# Side-chain replacements in an antibody against an EfeO-type cupredoxin-like protein

Our target is an EfeO-type cupredoxin-like domain-containing protein from Bradyrhizobium: MLVELVRKMIVAGGSLGMLLIATQVQAGGPNEICLTYANGQFDPKEPTVPADAPLTIRVKNMESKAIEFESETLKIEKVIAANSEAVLNVRAMKSGRYEFYNDFNEKARGFVNVQ

We start from this antibody Fv, numbered sequentially along each chain: VH: EVQLVESGGGLVQPGGSLRLSCAASGFTFSDRVMNWVRQAPGKGLEWVGEINTKANSYTTHYAESVKGRFTISRDDSKNSLYLQMNSLKTEDTAVYYCARAKQVTIGGVLFRVGLNPWGQGTTVTVSS VL: DIVMTQTPLSLSVTPGQPASISCKSSQSVLHSNGVNYLNWVLQKPGQSPQRLIYEASNRFSGVPDRFSGSGSGTDFTLKISRVEAEDVGVYYCMQGLSLITFGQGTKLEIK

Every structure here is computed, and every effect on binding is a prediction drawn from those models rather than a measurement.

## Serine in place of H:Thr28

We begin with serine in place of H:Thr28, where H: marks the heavy chain, L: the light chain, and no prefix the target. This threonine sits in CDR-H1 and just grazes Lys75.

The replacement is expected to make no real difference, so threonine stays. Serine brushes Glu77 instead, and the lost methyl group probably has little to do at this edge of the interface.

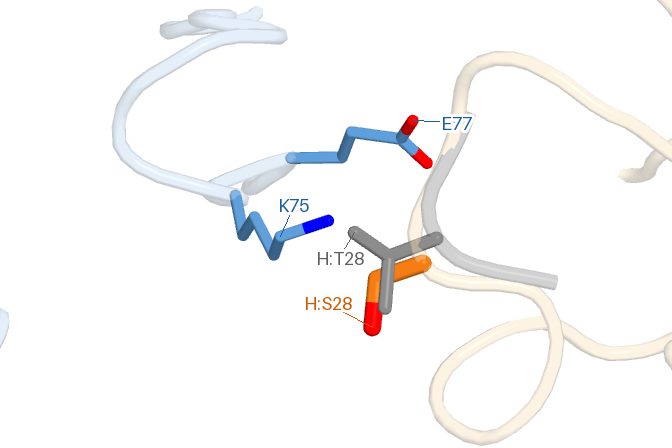
Serine in place of H:Thr28, with the old side chain gray, the new one orange, and the target's Lys75 and Glu77 blue. The close-ups each come from a single predicted structure, whose polar contacts are dashed; the text follows the consensus of the predictions, so the two can differ.

## Lysine in place of H:Arg32

In the same loop, we put lysine in place of H:Arg32. The arginine forms salt bridges with Glu68 and Glu77 and lies against the latter.

This is expected to help, and the variant becomes the best design so far. Lysine keeps the packing and salt bridge with Glu77 and adds a hydrogen bond to its backbone. The bridge to Glu68 goes, as does the one from H:Arg100 to Glu77. Perhaps a snug fit at Glu77 matters more than having additional charge pairs.

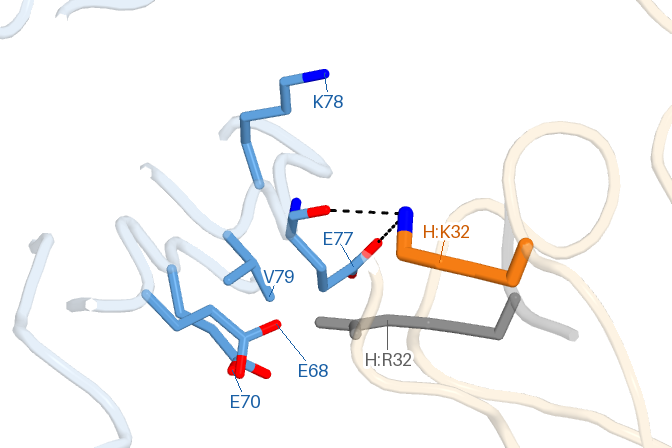
Lysine in place of H:Arg32, with target residues including Glu68, Glu70 and Glu77.

## Tryptophan in place of H:Thr28

With that lysine carried forward, H:Thr28 makes a backbone hydrogen bond to Glu77. Now consider tryptophan in its place.

We expect this one to hurt, and threonine remains. Tryptophan rests against Lys75 and hydrogen-bonds to its backbone, while H:Arg100 and H:Lys102 gain salt bridges with Glu77. Those gains do not explain the result, though the bulky ring may pull the loop away from its earlier backbone bond.

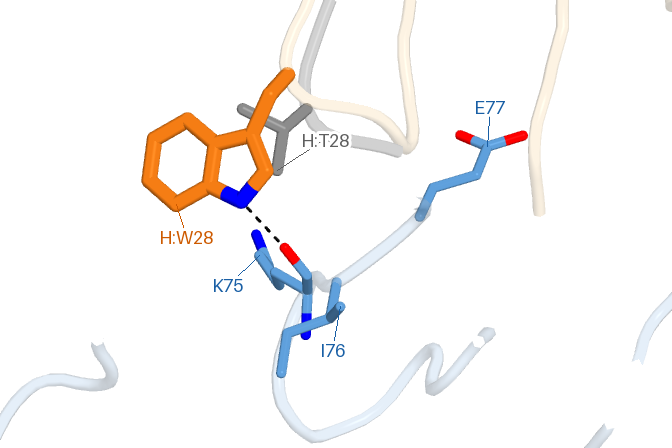
Tryptophan in place of H:Thr28, beside the target's Lys75, Ile76 and Glu77.

## Arginine in place of L:Ser61

Over in CDR-L2, we try arginine in place of L:Ser61. The serine hydrogen-bonds to the backbone of Phe104, Asn105 and Glu106, and sits against Glu106.

Arginine is expected to hurt badly, so we leave it behind. The antibody no longer settles into a reliable position on the target, which leaves no new contacts to read. A long, charged side chain probably cannot fit where serine approaches this target loop so closely.

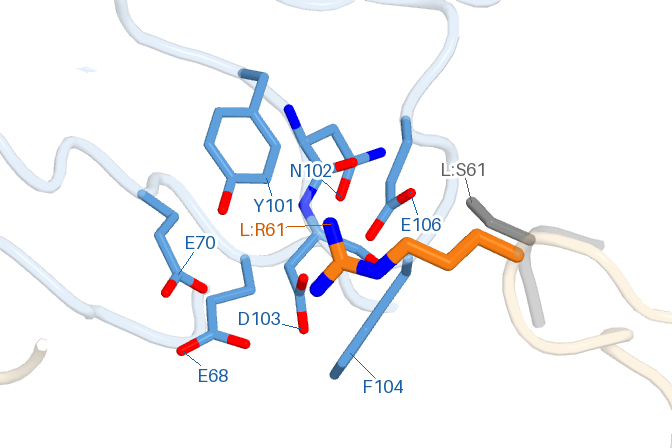
Arginine in place of L:Ser61, laid onto the earlier design's pose, with target residues including Asp103, Phe104 and Glu106.

## Valine in place of H:Lys102

In CDR-H3, take valine in place of H:Lys102. The lysine lies along Glu68 and Val79 and forms salt bridges with Glu68 and Asp103.

The prediction is that this hurts, and we keep lysine. Valine contacts Phe104, H:Ile106 meets Ala81, and H:Arg100 regains its bridge to Glu77. These contacts apparently cannot make up for removing a positive charge from an acidic patch.

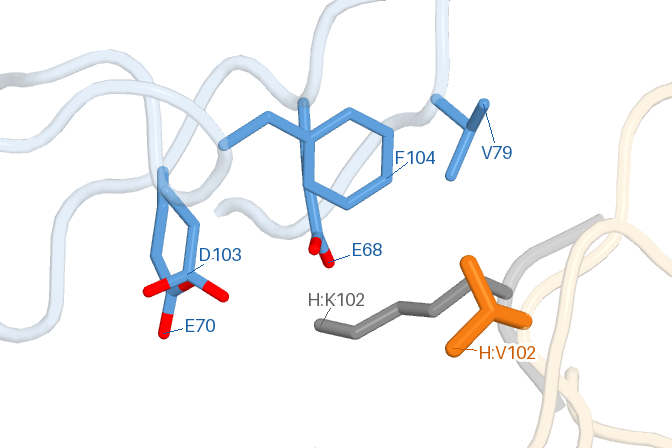
Valine in place of H:Lys102, with the target's Glu68, Glu70, Val79, Asp103 and Phe104.

## Threonine in place of H:Gln103

One position along, we put threonine in place of H:Gln103, which has only a glancing contact with Val79.

Threonine is expected to help, and we carry it forward in the best design so far. It too only skims Val79. Elsewhere, H:Arg100 bridges to Glu77, and H:Lys32 loses its hydrogen bond to that residue's backbone. The contacts offer no clear explanation, although a short, branched side chain might steady the shape of CDR-H3.

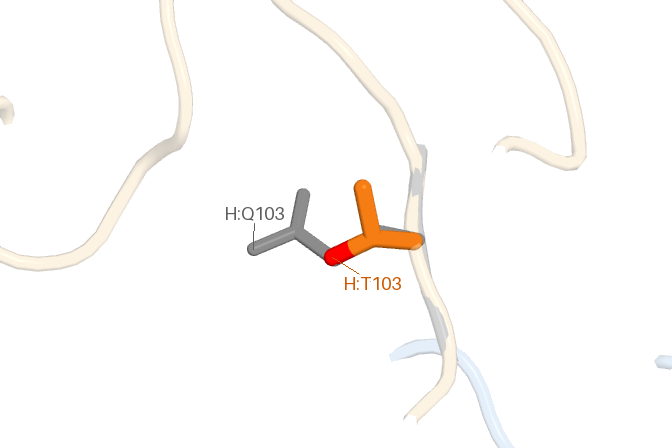
Threonine in place of H:Gln103, with no target residue near enough to be drawn.

## Leucine in place of H:Val113

Farther along CDR-H3 comes leucine in place of H:Val113, a residue that nestles against Phe104.

Here the replacement is expected to hurt, so valine stays. Leucine contacts Val79 instead, H:Lys102 picks up Phe104 and a salt bridge with Asp103, and H:Val104 loses Ala81. The longer side chain seems to rearrange a hydrophobic cluster that valine already fits.

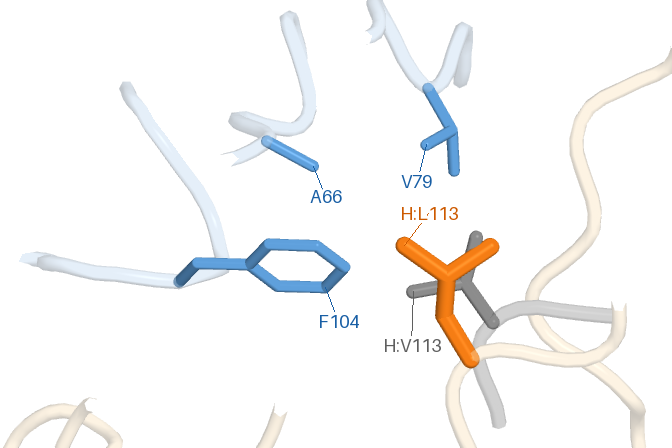
Leucine in place of H:Val113, among the target's Ala66, Val79 and Phe104.

## Asparagine in place of H:Thr28

What about asparagine in place of H:Thr28? In the best design so far, this threonine makes only faint contact with Lys75 and Glu77.

Predicted binding is essentially unchanged, and we stay with threonine. Asparagine just reaches Glu77. As with serine, a modest polar side chain appears to be tolerated here.

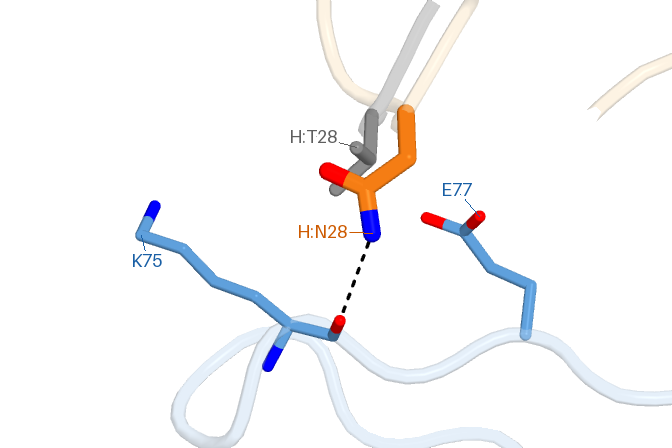
Asparagine in place of H:Thr28, near the target's Lys75 and Glu77.

## Serine in place of L:Phe60

Back in CDR-L2, we have serine in place of L:Phe60, whose ring rests against the target's Phe104.

This is expected to hurt a great deal, and phenylalanine is retained. The modelling yields no trustworthy arrangement of the complex. A small hydroxyl side chain cannot cover Phe104 as an aromatic ring does, so the replacement probably removes an important hydrophobic anchor.

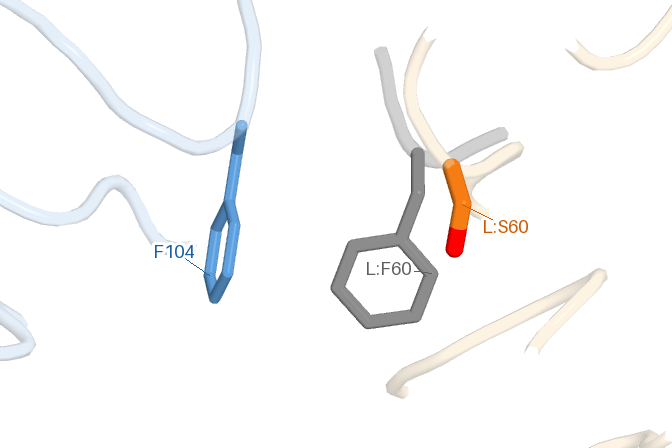
Serine in place of L:Phe60, next to the target's Phe104.

## Aspartate in place of H:Asn116

Now take aspartate in place of H:Asn116, a CDR-H3 residue with no consistent contact with the target.

We expect it to help, and this variant takes over as the best design so far. The aspartate lies near Asp103, where like charges would ordinarily repel. Meanwhile, H:Thr28 regains its backbone hydrogen bond to Glu77, and H:Arg100 loses its bridge there. The aspartate's own contacts do not account for the gain, which may come indirectly from how the antibody's loops sit.

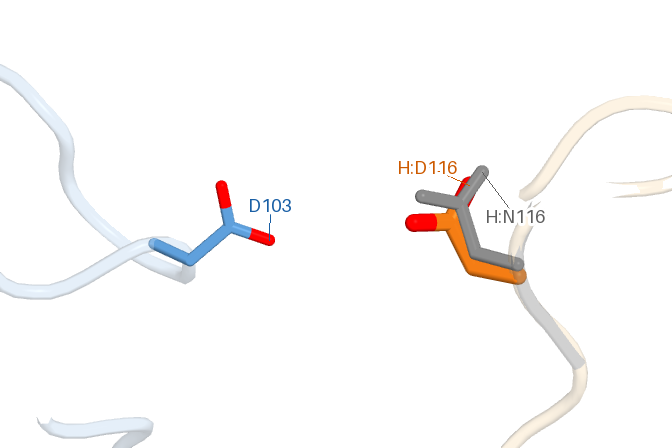
Aspartate in place of H:Asn116, shown with the target's Asp103.

## Isoleucine in place of H:Val104

Staying in CDR-H3, we put isoleucine in place of H:Val104, which fits against Val79 and Ala81.

The added carbon is expected to hurt, so we do not keep it. Isoleucine holds on to Val79 but loses Ala81. Both side chains are hydrophobic and branched, which suggests a problem of size or shape.

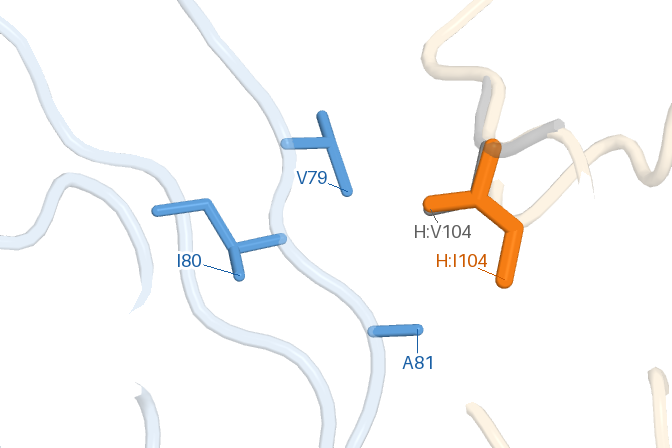
Isoleucine in place of H:Val104, with the target's Val79, Ile80 and Ala81.

## Leucine in place of H:Val104

We can also put leucine in place of H:Val104, again starting from valine's contacts with Val79 and Ala81.

Leucine is expected to hurt severely, and valine stays. The new side chain touches Val79, Ile80 and Ala81, but H:Lys102 loses Val79 and H:Thr28 loses its backbone bond to Glu77. Taken with isoleucine, this suggests that extra bulk here disturbs the fit, even when the residue itself reaches more of the target.

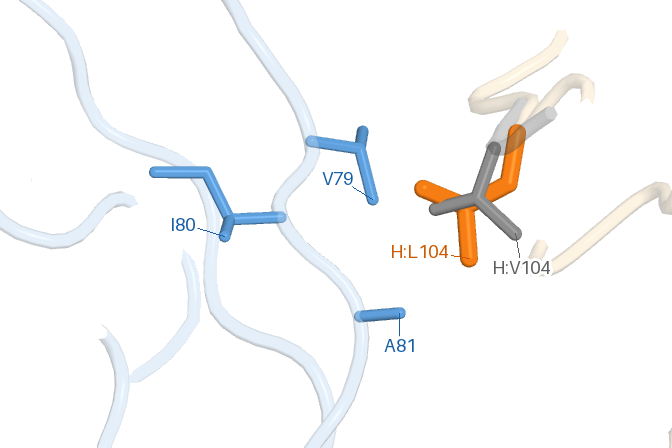
Leucine in place of H:Val104, alongside the target's Val79, Ile80 and Ala81.

## Alanine in place of H:Lys102

Next is alanine in place of H:Lys102. At this stage, the lysine lies against Glu68 and Val79 and forms a salt bridge with Glu68.

Shortening it is expected to hurt, and lysine remains. Alanine scarcely reaches Val79 and Phe104. Although H:Lys32 regains its bond to the Glu77 backbone, L:Arg51 loses its bond to the Asp103 backbone and L:Ser61 its packing against Asn105. Alanine and valine both point to a need for lysine's reach and positive charge.

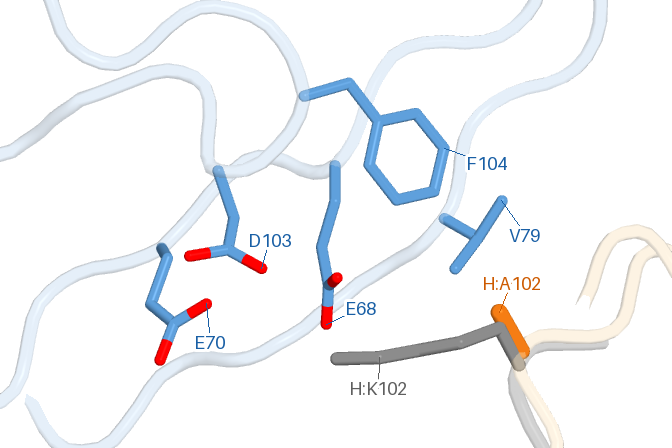
Alanine in place of H:Lys102, with target residues including Glu68, Val79 and Phe104.

## Arginine in place of L:Asn58

In CDR-L2, consider arginine in place of L:Asn58, which leans against Lys65.

The prediction has this hurting sharply, so we keep asparagine. Arginine still contacts Lys65 and adds hydrogen bonds to Ser64, including its backbone. The likely cost is a large positive side chain beside the positive Lys65, although the contacts alone do not explain so large a loss.

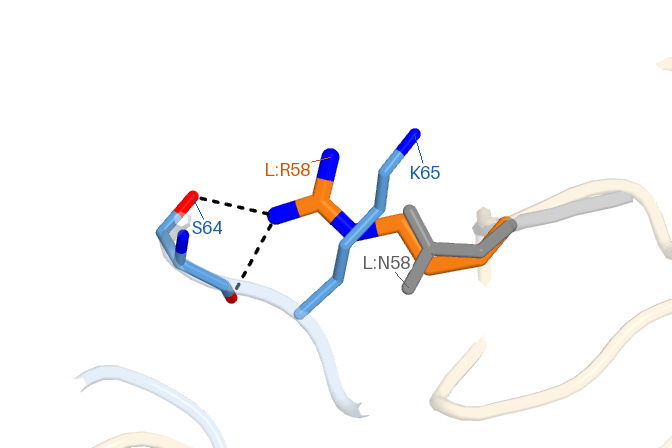
Arginine in place of L:Asn58, beside the target's Ser64 and Lys65.

## Serine in place of H:Thr53

Moving to CDR-H2, we try serine in place of H:Thr53, which makes no lasting contact with the target.

This is expected neither to help nor to hurt, and the best design so far stands. Serine also has no steady partner, so the position probably contributes little. H:Asp31 comes near the like-charged Glu77 without an evident cost.

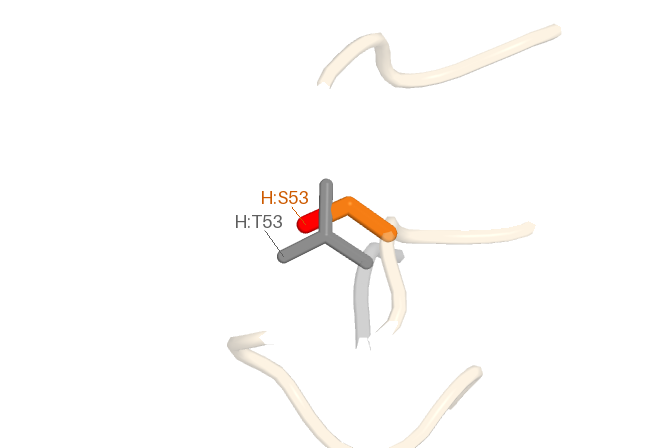
Serine in place of H:Thr53, with no target residue close enough to appear.

## Threonine in place of L:Tyr54

In the light-chain framework, we put threonine in place of L:Tyr54. The tyrosine hydrogen-bonds to the backbone of Ala66 and presses against Ala66 and Phe104.

We expect this to hurt greatly, and tyrosine is kept. No dependable placement of the antibody emerges. Threonine has a hydroxyl too, but presumably lacks both the reach to bond with Ala66 and the broad surface to cover Phe104.

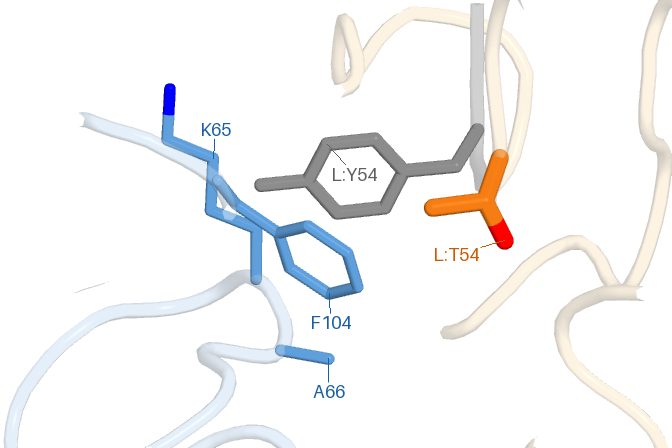
Threonine in place of L:Tyr54, with the target's Lys65, Ala66 and Phe104.

## Alanine in place of H:Thr28

We return to CDR-H1 with alanine in place of H:Thr28, which currently has its backbone hydrogen bond to Glu77.

Alanine is expected to hurt, so threonine stays. Only a slight touch on Glu77 remains, even as H:Lys32 gains a bond to that residue's backbone and H:Arg100 a salt bridge with it. Since serine and asparagine are tolerated in earlier designs and tryptophan is not, a small polar side chain may best support this loop.

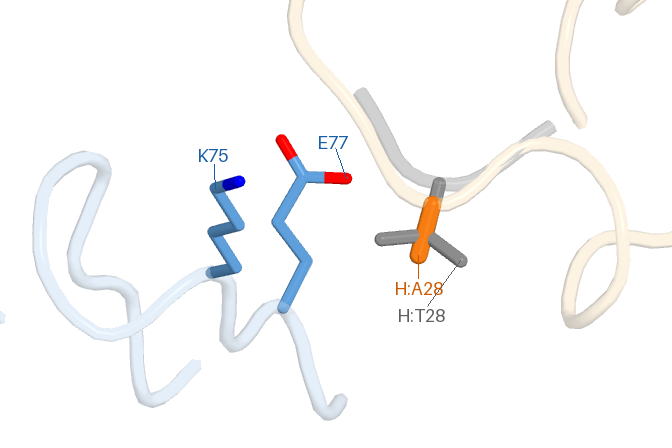
Alanine in place of H:Thr28, near the target's Lys75 and Glu77.

## Lysine, threonine and aspartate together

The best design overall has this sequence: VH: EVQLVESGGGLVQPGGSLRLSCAASGFTFSDKVMNWVRQAPGKGLEWVGEINTKANSYTTHYAESVKGRFTISRDDSKNSLYLQMNSLKTEDTAVYYCARAKTVTIGGVLFRVGLDPWGQGTTVTVSS VL: DIVMTQTPLSLSVTPGQPASISCKSSQSVLHSNGVNYLNWVLQKPGQSPQRLIYEASNRFSGVPDRFSGSGSGTDFTLKISRVEAEDVGVYYCMQGLSLITFGQGTKLEIK

It carries lysine in place of H:Arg32, threonine in place of H:Gln103 and aspartate in place of H:Asn116. It is predicted to bind far better than the starting design, with moderate confidence in the modelled interface.

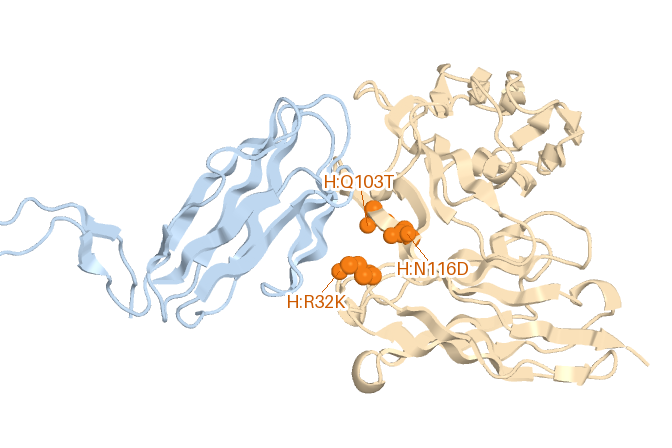
The whole final complex, with the target pale blue, the antibody pale orange, and the side chains that differ from the start as orange spheres.

## What this target wants from a binder

The predictions favor well-placed positive charges facing the target's acidic residues: H:Lys32 at Glu77 and H:Lys102 at Glu68 on the strands, with L:Arg51, never varied here, meeting Asp103 in a loop. Around Phe104, they favor the aromatic rings of L:Tyr54 and L:Phe60 together with the compact H:Val113. Valine is likewise the preferred size at H:Val104, against Val79 and Ala81.

Along the target's loops, the models favor close polar contacts, with L:Ser61 against the stretch from Phe104 to Glu106, the neutral L:Asn58 beside Lys65, and L:Tyr54 and L:Glu55 bonded to the Ala66 backbone. They also prefer a small polar residue where H:Thr28 sits, and they favor H:Thr103 and H:Asp116 for reasons that may be indirect.

They argue against trimming the aromatic rings, trading H:Lys102 for a short nonpolar residue, enlarging either valine, or putting arginine in place of L:Asn58 or L:Ser61. An added contact is not enough to improve predicted binding, so judge each replacement by what happens across the whole interface.